# Side-chain swaps in a minibinder against ribose-5-phosphate isomerase A

This site on Vagococcus ribose-5-phosphate isomerase A asks a binder to handle greasy and charged surface together. A helix and the neighbouring strands present aliphatic and aromatic side chains alongside acids and bases, which are costly to cover without a polar partner.

Target sequence: MKLIDVTNSYIDLVQRQLDNTDTRFMKVYTLGKSTVLYSEAPTHCEIVIKNDYRKVKRNEIDLVIERLLPKDATAEQYSMIEMPHLVTISMPKAPH

Starting binder, 63 residues in three helices: SLEFLIGIRRVLKKAVELYDSGGLVKKLGLSEERKEQLKKNIKFFRDIIEYYEEEIKKEEEKQ

Predicted complex (target, then binder):
Amino acid sequence: MKLIDVTNSYIDLVQRQLDNTDTRFMKVYTLGKSTVLYSEAPTHCEIVIKNDYRKVKRNEIDLVIERLLPKDATAEQYSMIEMPHLVTISMPKAPH
Amino acid sequence: SLEFLIGIRRVLKKAVELYDSGGLVKKLGLSEERKEQLKKNIKFFRDIIEYYEEEIKKEEEKQ
């Protein structure tokens, strides 16, 4: 199962507007039939996994954590909200 | 935090506005396949906006 970057299909025309907001950038991926939004801001990064057809699977959540969060991230560093069709993962960032 | 949630909602709403109200589909002369993909993208953002609307309400109720 593989994350495929499809950001240009989703936000290519609005990317210029994102430069004027608190959010530094967004990326969109497909993961099988699920879609993943990654948002990065100065204070947090956030991941949303969405599947309209079935429950988001544990292996999808695990893959997203492995690929999109820092390799040294621990479960104590991020929070997760799990709903059947939508999972969010939020991790605060150290100030830079 | 409440500021973070509001920020994300604002960005997603902006994206939907540009696609939906700006006539982007009509202006670009897109194929039917591209139009359907754009509608799916808009739905994706709207569903996530709805999620953040609920989270903002919850956070406001804590205050």
């Amino acid at each position: 199962m593989k994350l495929i970057d499809v950001t240009n299909s989703y936000i290519d025309l609005v990317q210029r507007q994102l430069d004027n907001t608190d959010t530094r950038f967004m990326k969109v991926y497909t993961l099988g039939k699920s879609t993943v939004l990654y948002s990065e801001a100065p204070t947090h990064c956030e991941i949303v996994i969405k599947n309209d057809y079935r429950k988001v699977k544990r292996n999808e959540i695990d893959l997203v954590i492995e690929r999109l969060l820092p390799k040294d991230a621990t479960a104590e560093q991020y929070s997760m909200i799990e709903m059947p069709h939508l999972v969010t993962i939020s991790m605060p960032k150290a100030p830079h | 935090s409440l500021e973070f949630l509001i920020g994300i909602r604002r960005v997603l709403k902006k994206a939907v506005e540009l696609y939906d109200s700006g006539g982007l589909v009509k202006k670009l002369g897109l194929s039917e396949e591209r139009k359907e993909q754009l509608k799916k993208n808009i739905k994706f953002f709207r569903d996530i906006i709805e999620y953040y609307e609920e989270e903002i309400k919850k956070e406001e109720e804590k205050q």

Every structure and every effect on binding here comes from a computational prediction of the interface, not from measurement. Each variant makes one swap in the incumbent, the best design so far.

1. Judged against the starting design, Ala15 to Ile confers greatly improved predicted binding. In the binder's first helix, alanine only grazes target Val14, whereas isoleucine reaches target Leu18, and binder Val11 gains contact with target Asp22. The larger hydrophobic side chain probably fills space left open beside the target helix. This variant becomes the incumbent.

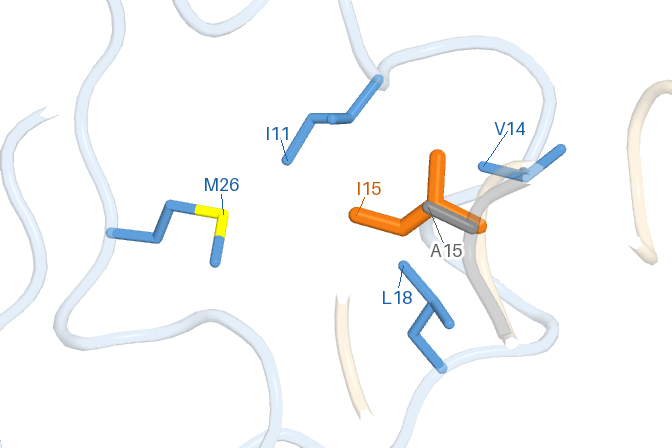
Ala15 to Ile, with the old side chain gray, the new one orange, and target Ile11, Val14, Leu18 and Met26 blue. In every panel, a dashed line is a polar contact in that particular model; the text counts only contacts that most of the models share.

2. Relative to the incumbent, Ile48 to Leu is predicted to make a better binder. This third-helix position keeps target Leu37 but leaves Val48, and the pose shifts. Binder Phe4, Ile8 and Val11 gain target Cys45, Met26 and Leu18 respectively, while binder Val11, Ile15 and Leu18 lose target Asp22, Leu18 and Gln17. Leucine's different branching may let the whole binder seat better. The swap is kept.

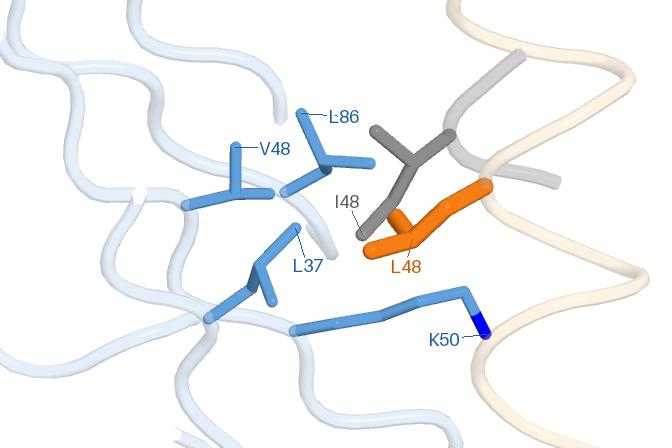
Ile48 to Leu beside target Leu37, Val48, Lys50 and Leu86.

3. The Phe4 to Lys form is expected to perform far worse than the incumbent. Near the start of the first helix, phenylalanine lies against target Ala41, His44, Cys45 and Glu46; with lysine, the binder cannot be placed reliably. A flexible cation apparently cannot replace that nonpolar surface, even with an acid nearby. Phe4 stays.

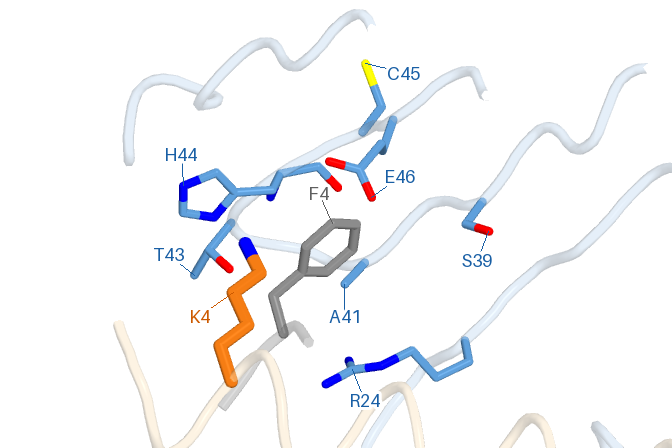
Phe4 to Lys, overlaid on the earlier pose, with target Ala41, His44, Cys45 and Glu46.

4. Leu12 to Tyr is modelled as a much worse binder. Leucine rests on target Met26 from the first helix, and the tyrosine variant yields no dependable binding arrangement. The longer, rigid ring and its hydroxyl may not fit this hydrophobic spot, and Leu12 is retained.

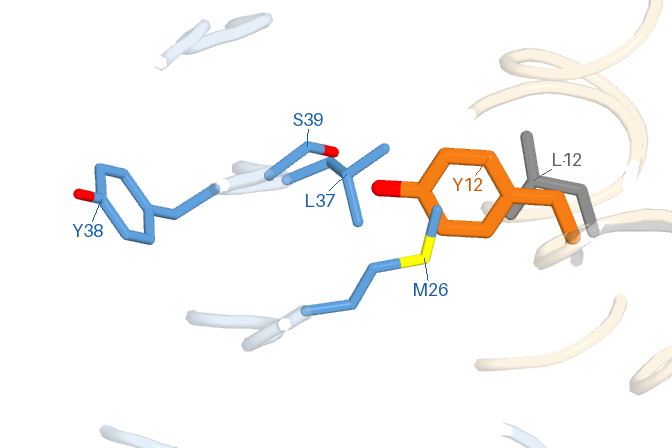
Leu12 to Tyr, overlaid on the earlier pose, with target Met26, Leu37, Tyr38 and Ser39.

5. The binder with Arg34 to Gly is expected to bind about as avidly as the incumbent. This third-helix arginine only brushes target Asn8, and glycine makes no lasting contact, so there seems to be little to lose. The incumbent stands.

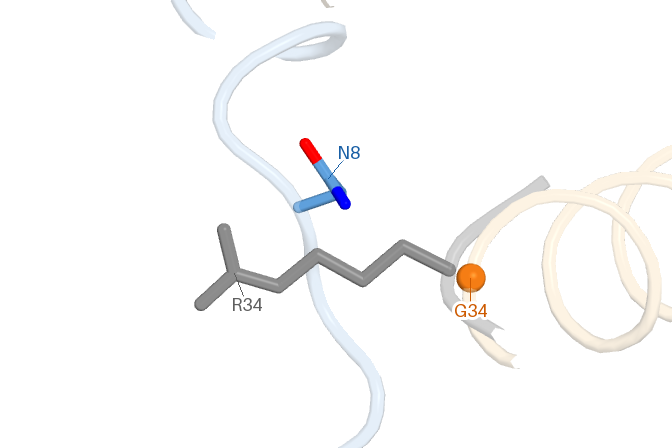
Arg34 to Gly near target Asn8.

6. For the Glu55 to Arg variant, predicted affinity improves. Glutamate, late in the third helix, scarcely reaches target Ile81, while arginine forms a salt bridge with target Glu46. The gain plausibly comes from offering that acid a long, positive partner in place of another acid. Arg55 joins Ile15 and Leu48 in the incumbent.

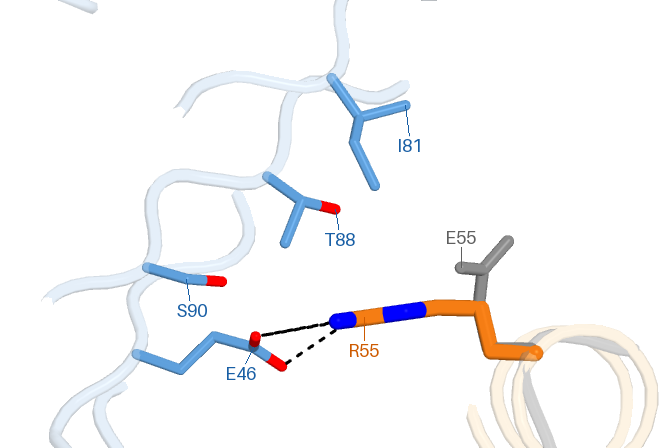
Glu55 to Arg with target Glu46, Ile81, Thr88 and Ser90.

7. Judged against the incumbent, Gln37 to Tyr diminishes computed binding. Both side chains lean on target Val6 from the third helix, and binder Arg34 even gains a hydrogen bond to target Asn8. The contacts do not explain the decline, and the swap is dropped.

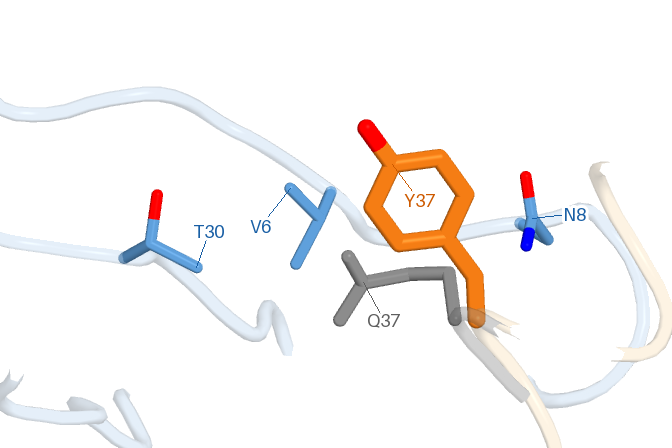
Gln37 to Tyr near target Val6, Asn8 and Thr30.

8. Relative to the incumbent, Phe4 to Ile is predicted to make a roughly equivalent binder. Isoleucine keeps only target His44 among the ring's partners. Binder Ile8 and Val11 pick up target Glu46 and Thr23, the backbone of binder Leu18 hydrogen-bonds to target Tyr10, and binder Lys14 leaves target Val14. Set beside lysine, this suggests that nonpolar character matters more than aromaticity here. Phe4 remains.

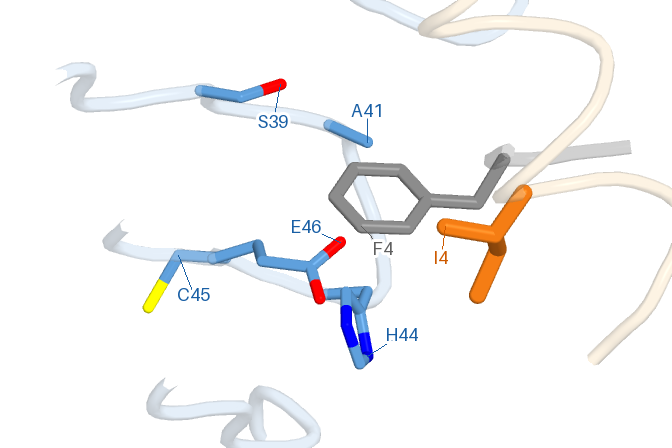
Phe4 to Ile with target Ser39, Ala41, His44, Cys45 and Glu46.

9. The Arg10 to Ala form is modelled as performing on a par with the incumbent. The first-helix arginine donates a hydrogen bond to the backbone of target Asp19, whereas alanine just skims target Leu18 and Thr21. That bond seems to add little, perhaps because water can replace it. The swap is not adopted.

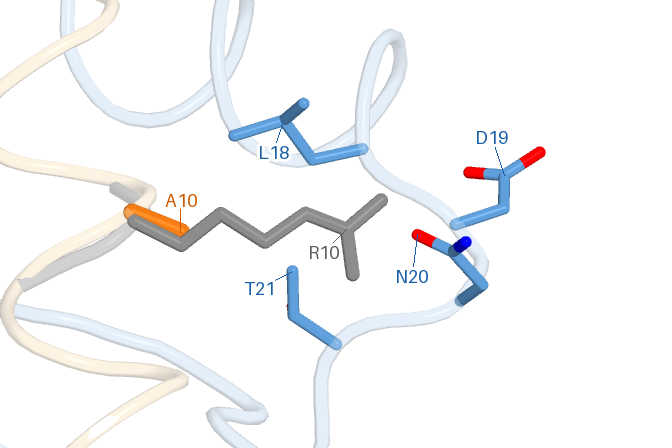
Arg10 to Ala beside target Leu18, Asp19, Asn20 and Thr21.

10. Leu24 to Ala is, by prediction, probably a neutral change. The second-helix leucine touches target Tyr10, while alanine has no stable partner. The backbones of binder Ile15 and Tyr19 gain hydrogen bonds to that tyrosine, and binder Leu18 meets target Val14. These may offset the losses, which include binder Phe4 on target Cys45 and the Arg10 bond to target Asp19. Leu24 stays.

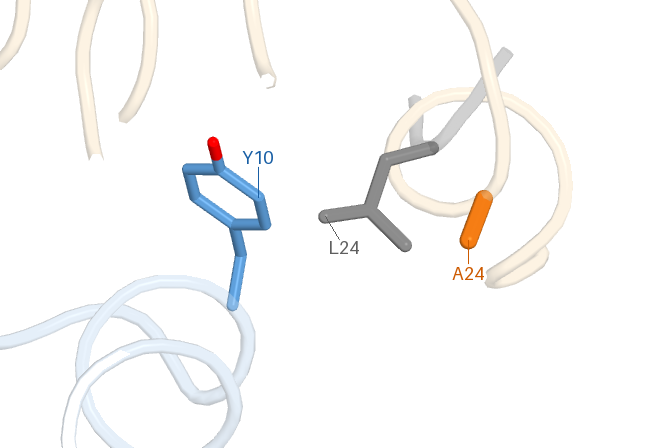
Leu24 to Ala next to target Tyr10.

11. With Arg10 to Trp, the binder is expected to hold the target about as tightly as the incumbent does. Tryptophan trades the bond to target Asp19 for packing against target Leu18. The gains elsewhere in variant 10 recur, while binder Phe4 and Lys14 lose target Cys45 and Val14. Charged, small and aromatic residues all seem acceptable here, and Arg10 is retained.

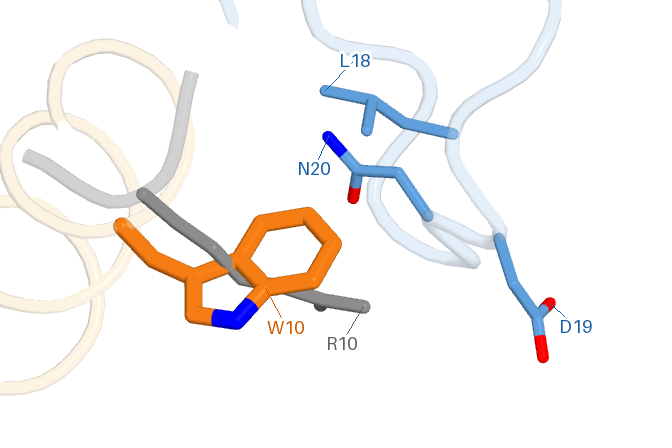
Arg10 to Trp beside target Leu18, Asp19 and Asn20.

12. For the Phe44 to Gln variant, computed affinity holds about steady. The third-helix ring spreads over target Val28, Thr35, Val36, Leu37 and Lys50. Glutamine still touches Thr35 and Lys50 and hydrogen-bonds to Lys50 and Asp52, while binder Leu48 also reaches that lysine. Polar bonds apparently compensate for lost packing at this charged border. The incumbent is unchanged.

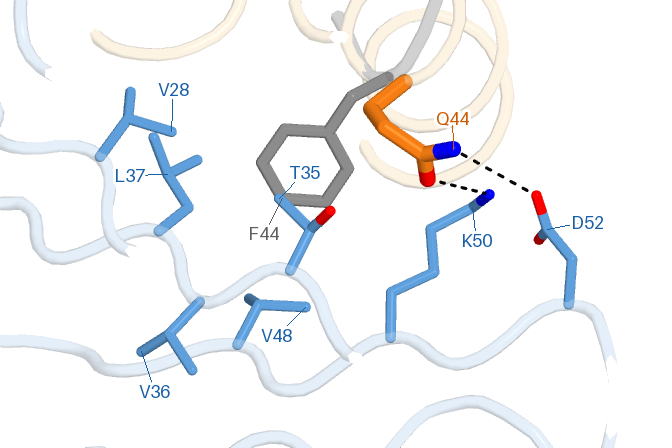
Phe44 to Gln with target Val28, Thr35, Leu37, Lys50 and Asp52.

13. Judged against the incumbent, Leu48 to Glu sharply diminishes predicted binding. Leucine sits on target Leu37, and with glutamate no trustworthy pose emerges. Burying a carboxylate on this greasy strand surface probably costs more than nearby target Lys50 can repay. Leu48 is kept.

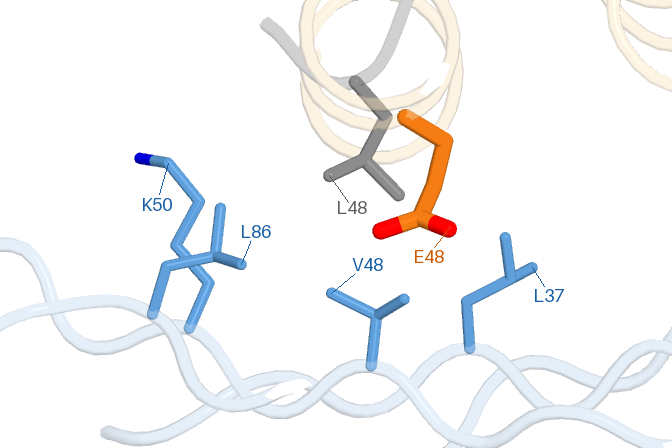
Leu48 to Glu, overlaid on the earlier pose, with target Leu37, Val48, Lys50 and Leu86.

14. Relative to the incumbent, Arg55 to His is predicted to make a poorer binder. The salt bridge to target Glu46 disappears, leaving the same glancing contact with target Ile81 that glutamate makes. Binder Arg10 also loses its bond to target Asp19, but neutral variants do so too. More likely, histidine is too short and too seldom charged to partner the acid. Arg55 stays.

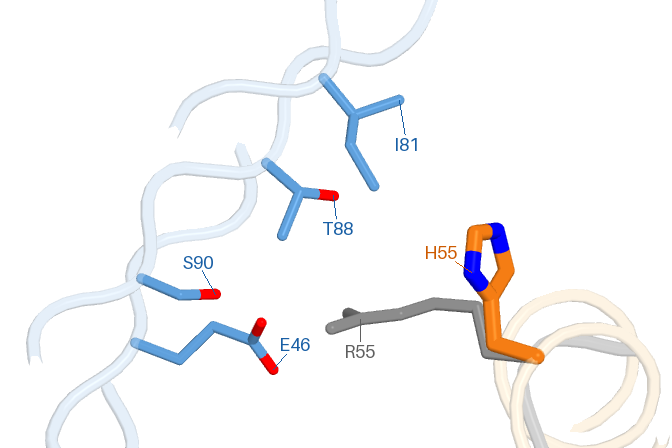
Arg55 to His with target Glu46, Ile81, Thr88 and Ser90.

15. The Ile15 to Leu form is expected to perform on a par with the incumbent. Isoleucine now lies against target Tyr10 and Val14. Leucine keeps both, adds target Ile11 and hydrogen-bonds to Tyr10 through its own backbone, while binder Arg10 releases target Asp19. Either side chain seems to supply the bulk that alanine lacks, and Ile15 remains.

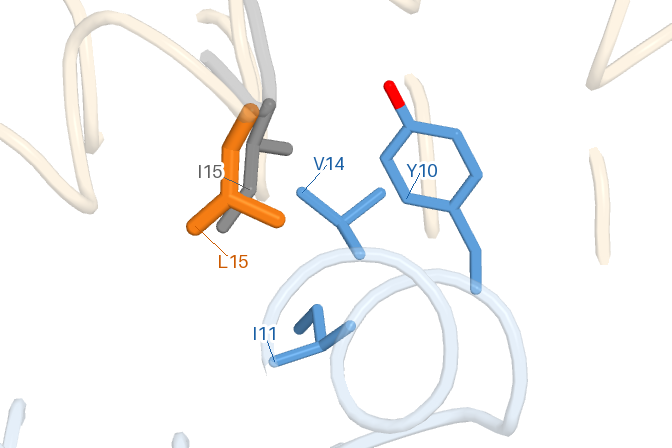
Ile15 to Leu beside target Tyr10, Ile11 and Val14.

16. Tyr51 to Arg is modelled as a far worse binder. From the third helix, tyrosine presses on target Leu86 and hydrogen-bonds to target Thr88. Arginine finds no consistent partner, and the binder takes a different pose. The tyrosine may help fix the orientation, though this swap cannot separate ring from hydroxyl. Tyr51 is retained.

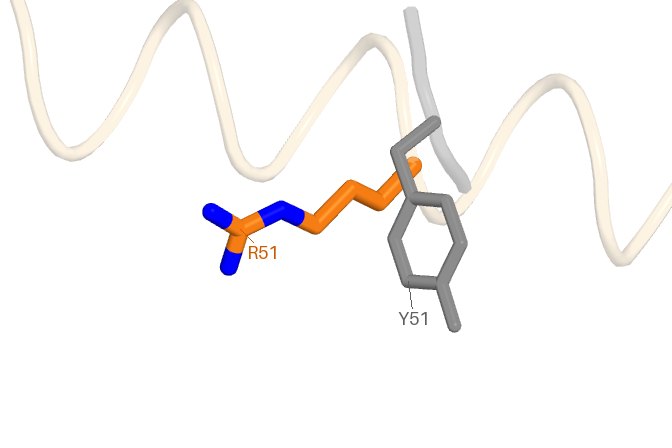
Tyr51 to Arg, with the old binder overlaid on the new pose and no target residue close enough to draw.

17. The binder with Ile8 to Val is predicted to bind about as avidly as the incumbent. This first-helix isoleucine contacts target Met26 and Ser39, whereas valine only grazes them and Leu37. Binder Phe4 and Arg10 lose target Cys45 and Asp19. Slightly looser packing appears tolerable here, and the incumbent stands.

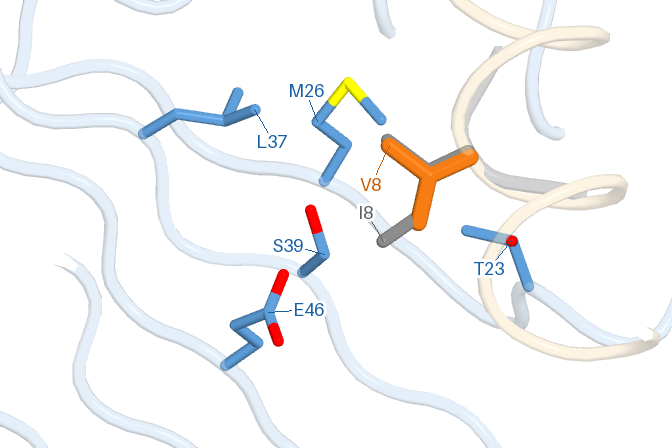
Ile8 to Val near target Met26, Leu37 and Ser39.

The best design combines Ala15 to Ile, Ile48 to Leu and Glu55 to Arg, and its predicted binding is far better than that of the start.

Final sequence: SLEFLIGIRRVLKKIVELYDSGGLVKKLGLSEERKEQLKKNIKFFRDLIEYYEERIKKEEEKQ

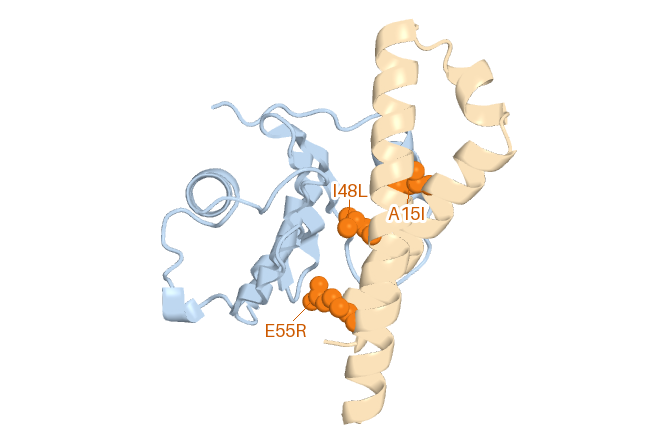
The final complex, with the target pale blue, the binder pale orange, and binder Ile15, Leu48 and Arg55 as orange spheres.

The predictions favor a binder that covers the target's helix and strands with well-fitted nonpolar side chains and answers nearby polar groups. Binder position 15 wants isoleucine or leucine against the target helix, and position 48 prefers leucine to isoleucine over target Leu37. Position 4 takes phenylalanine or isoleucine beside target His44, and position 12 favors leucine on target Met26. Binder Tyr51 suits target Leu86 and Thr88, while binder Arg55 pairs with target Glu46 where glutamate and histidine do not.

Binder positions 8, 10, 24, 34 and 44 tolerate the swaps tried, although only single changes are assessed. The predictions argue most strongly against lysine at 4, tyrosine at 12, glutamate at 48 and arginine at 51, and also disfavor tyrosine at 37. The recurring hazard is a charge in place of a side chain that packs against the target.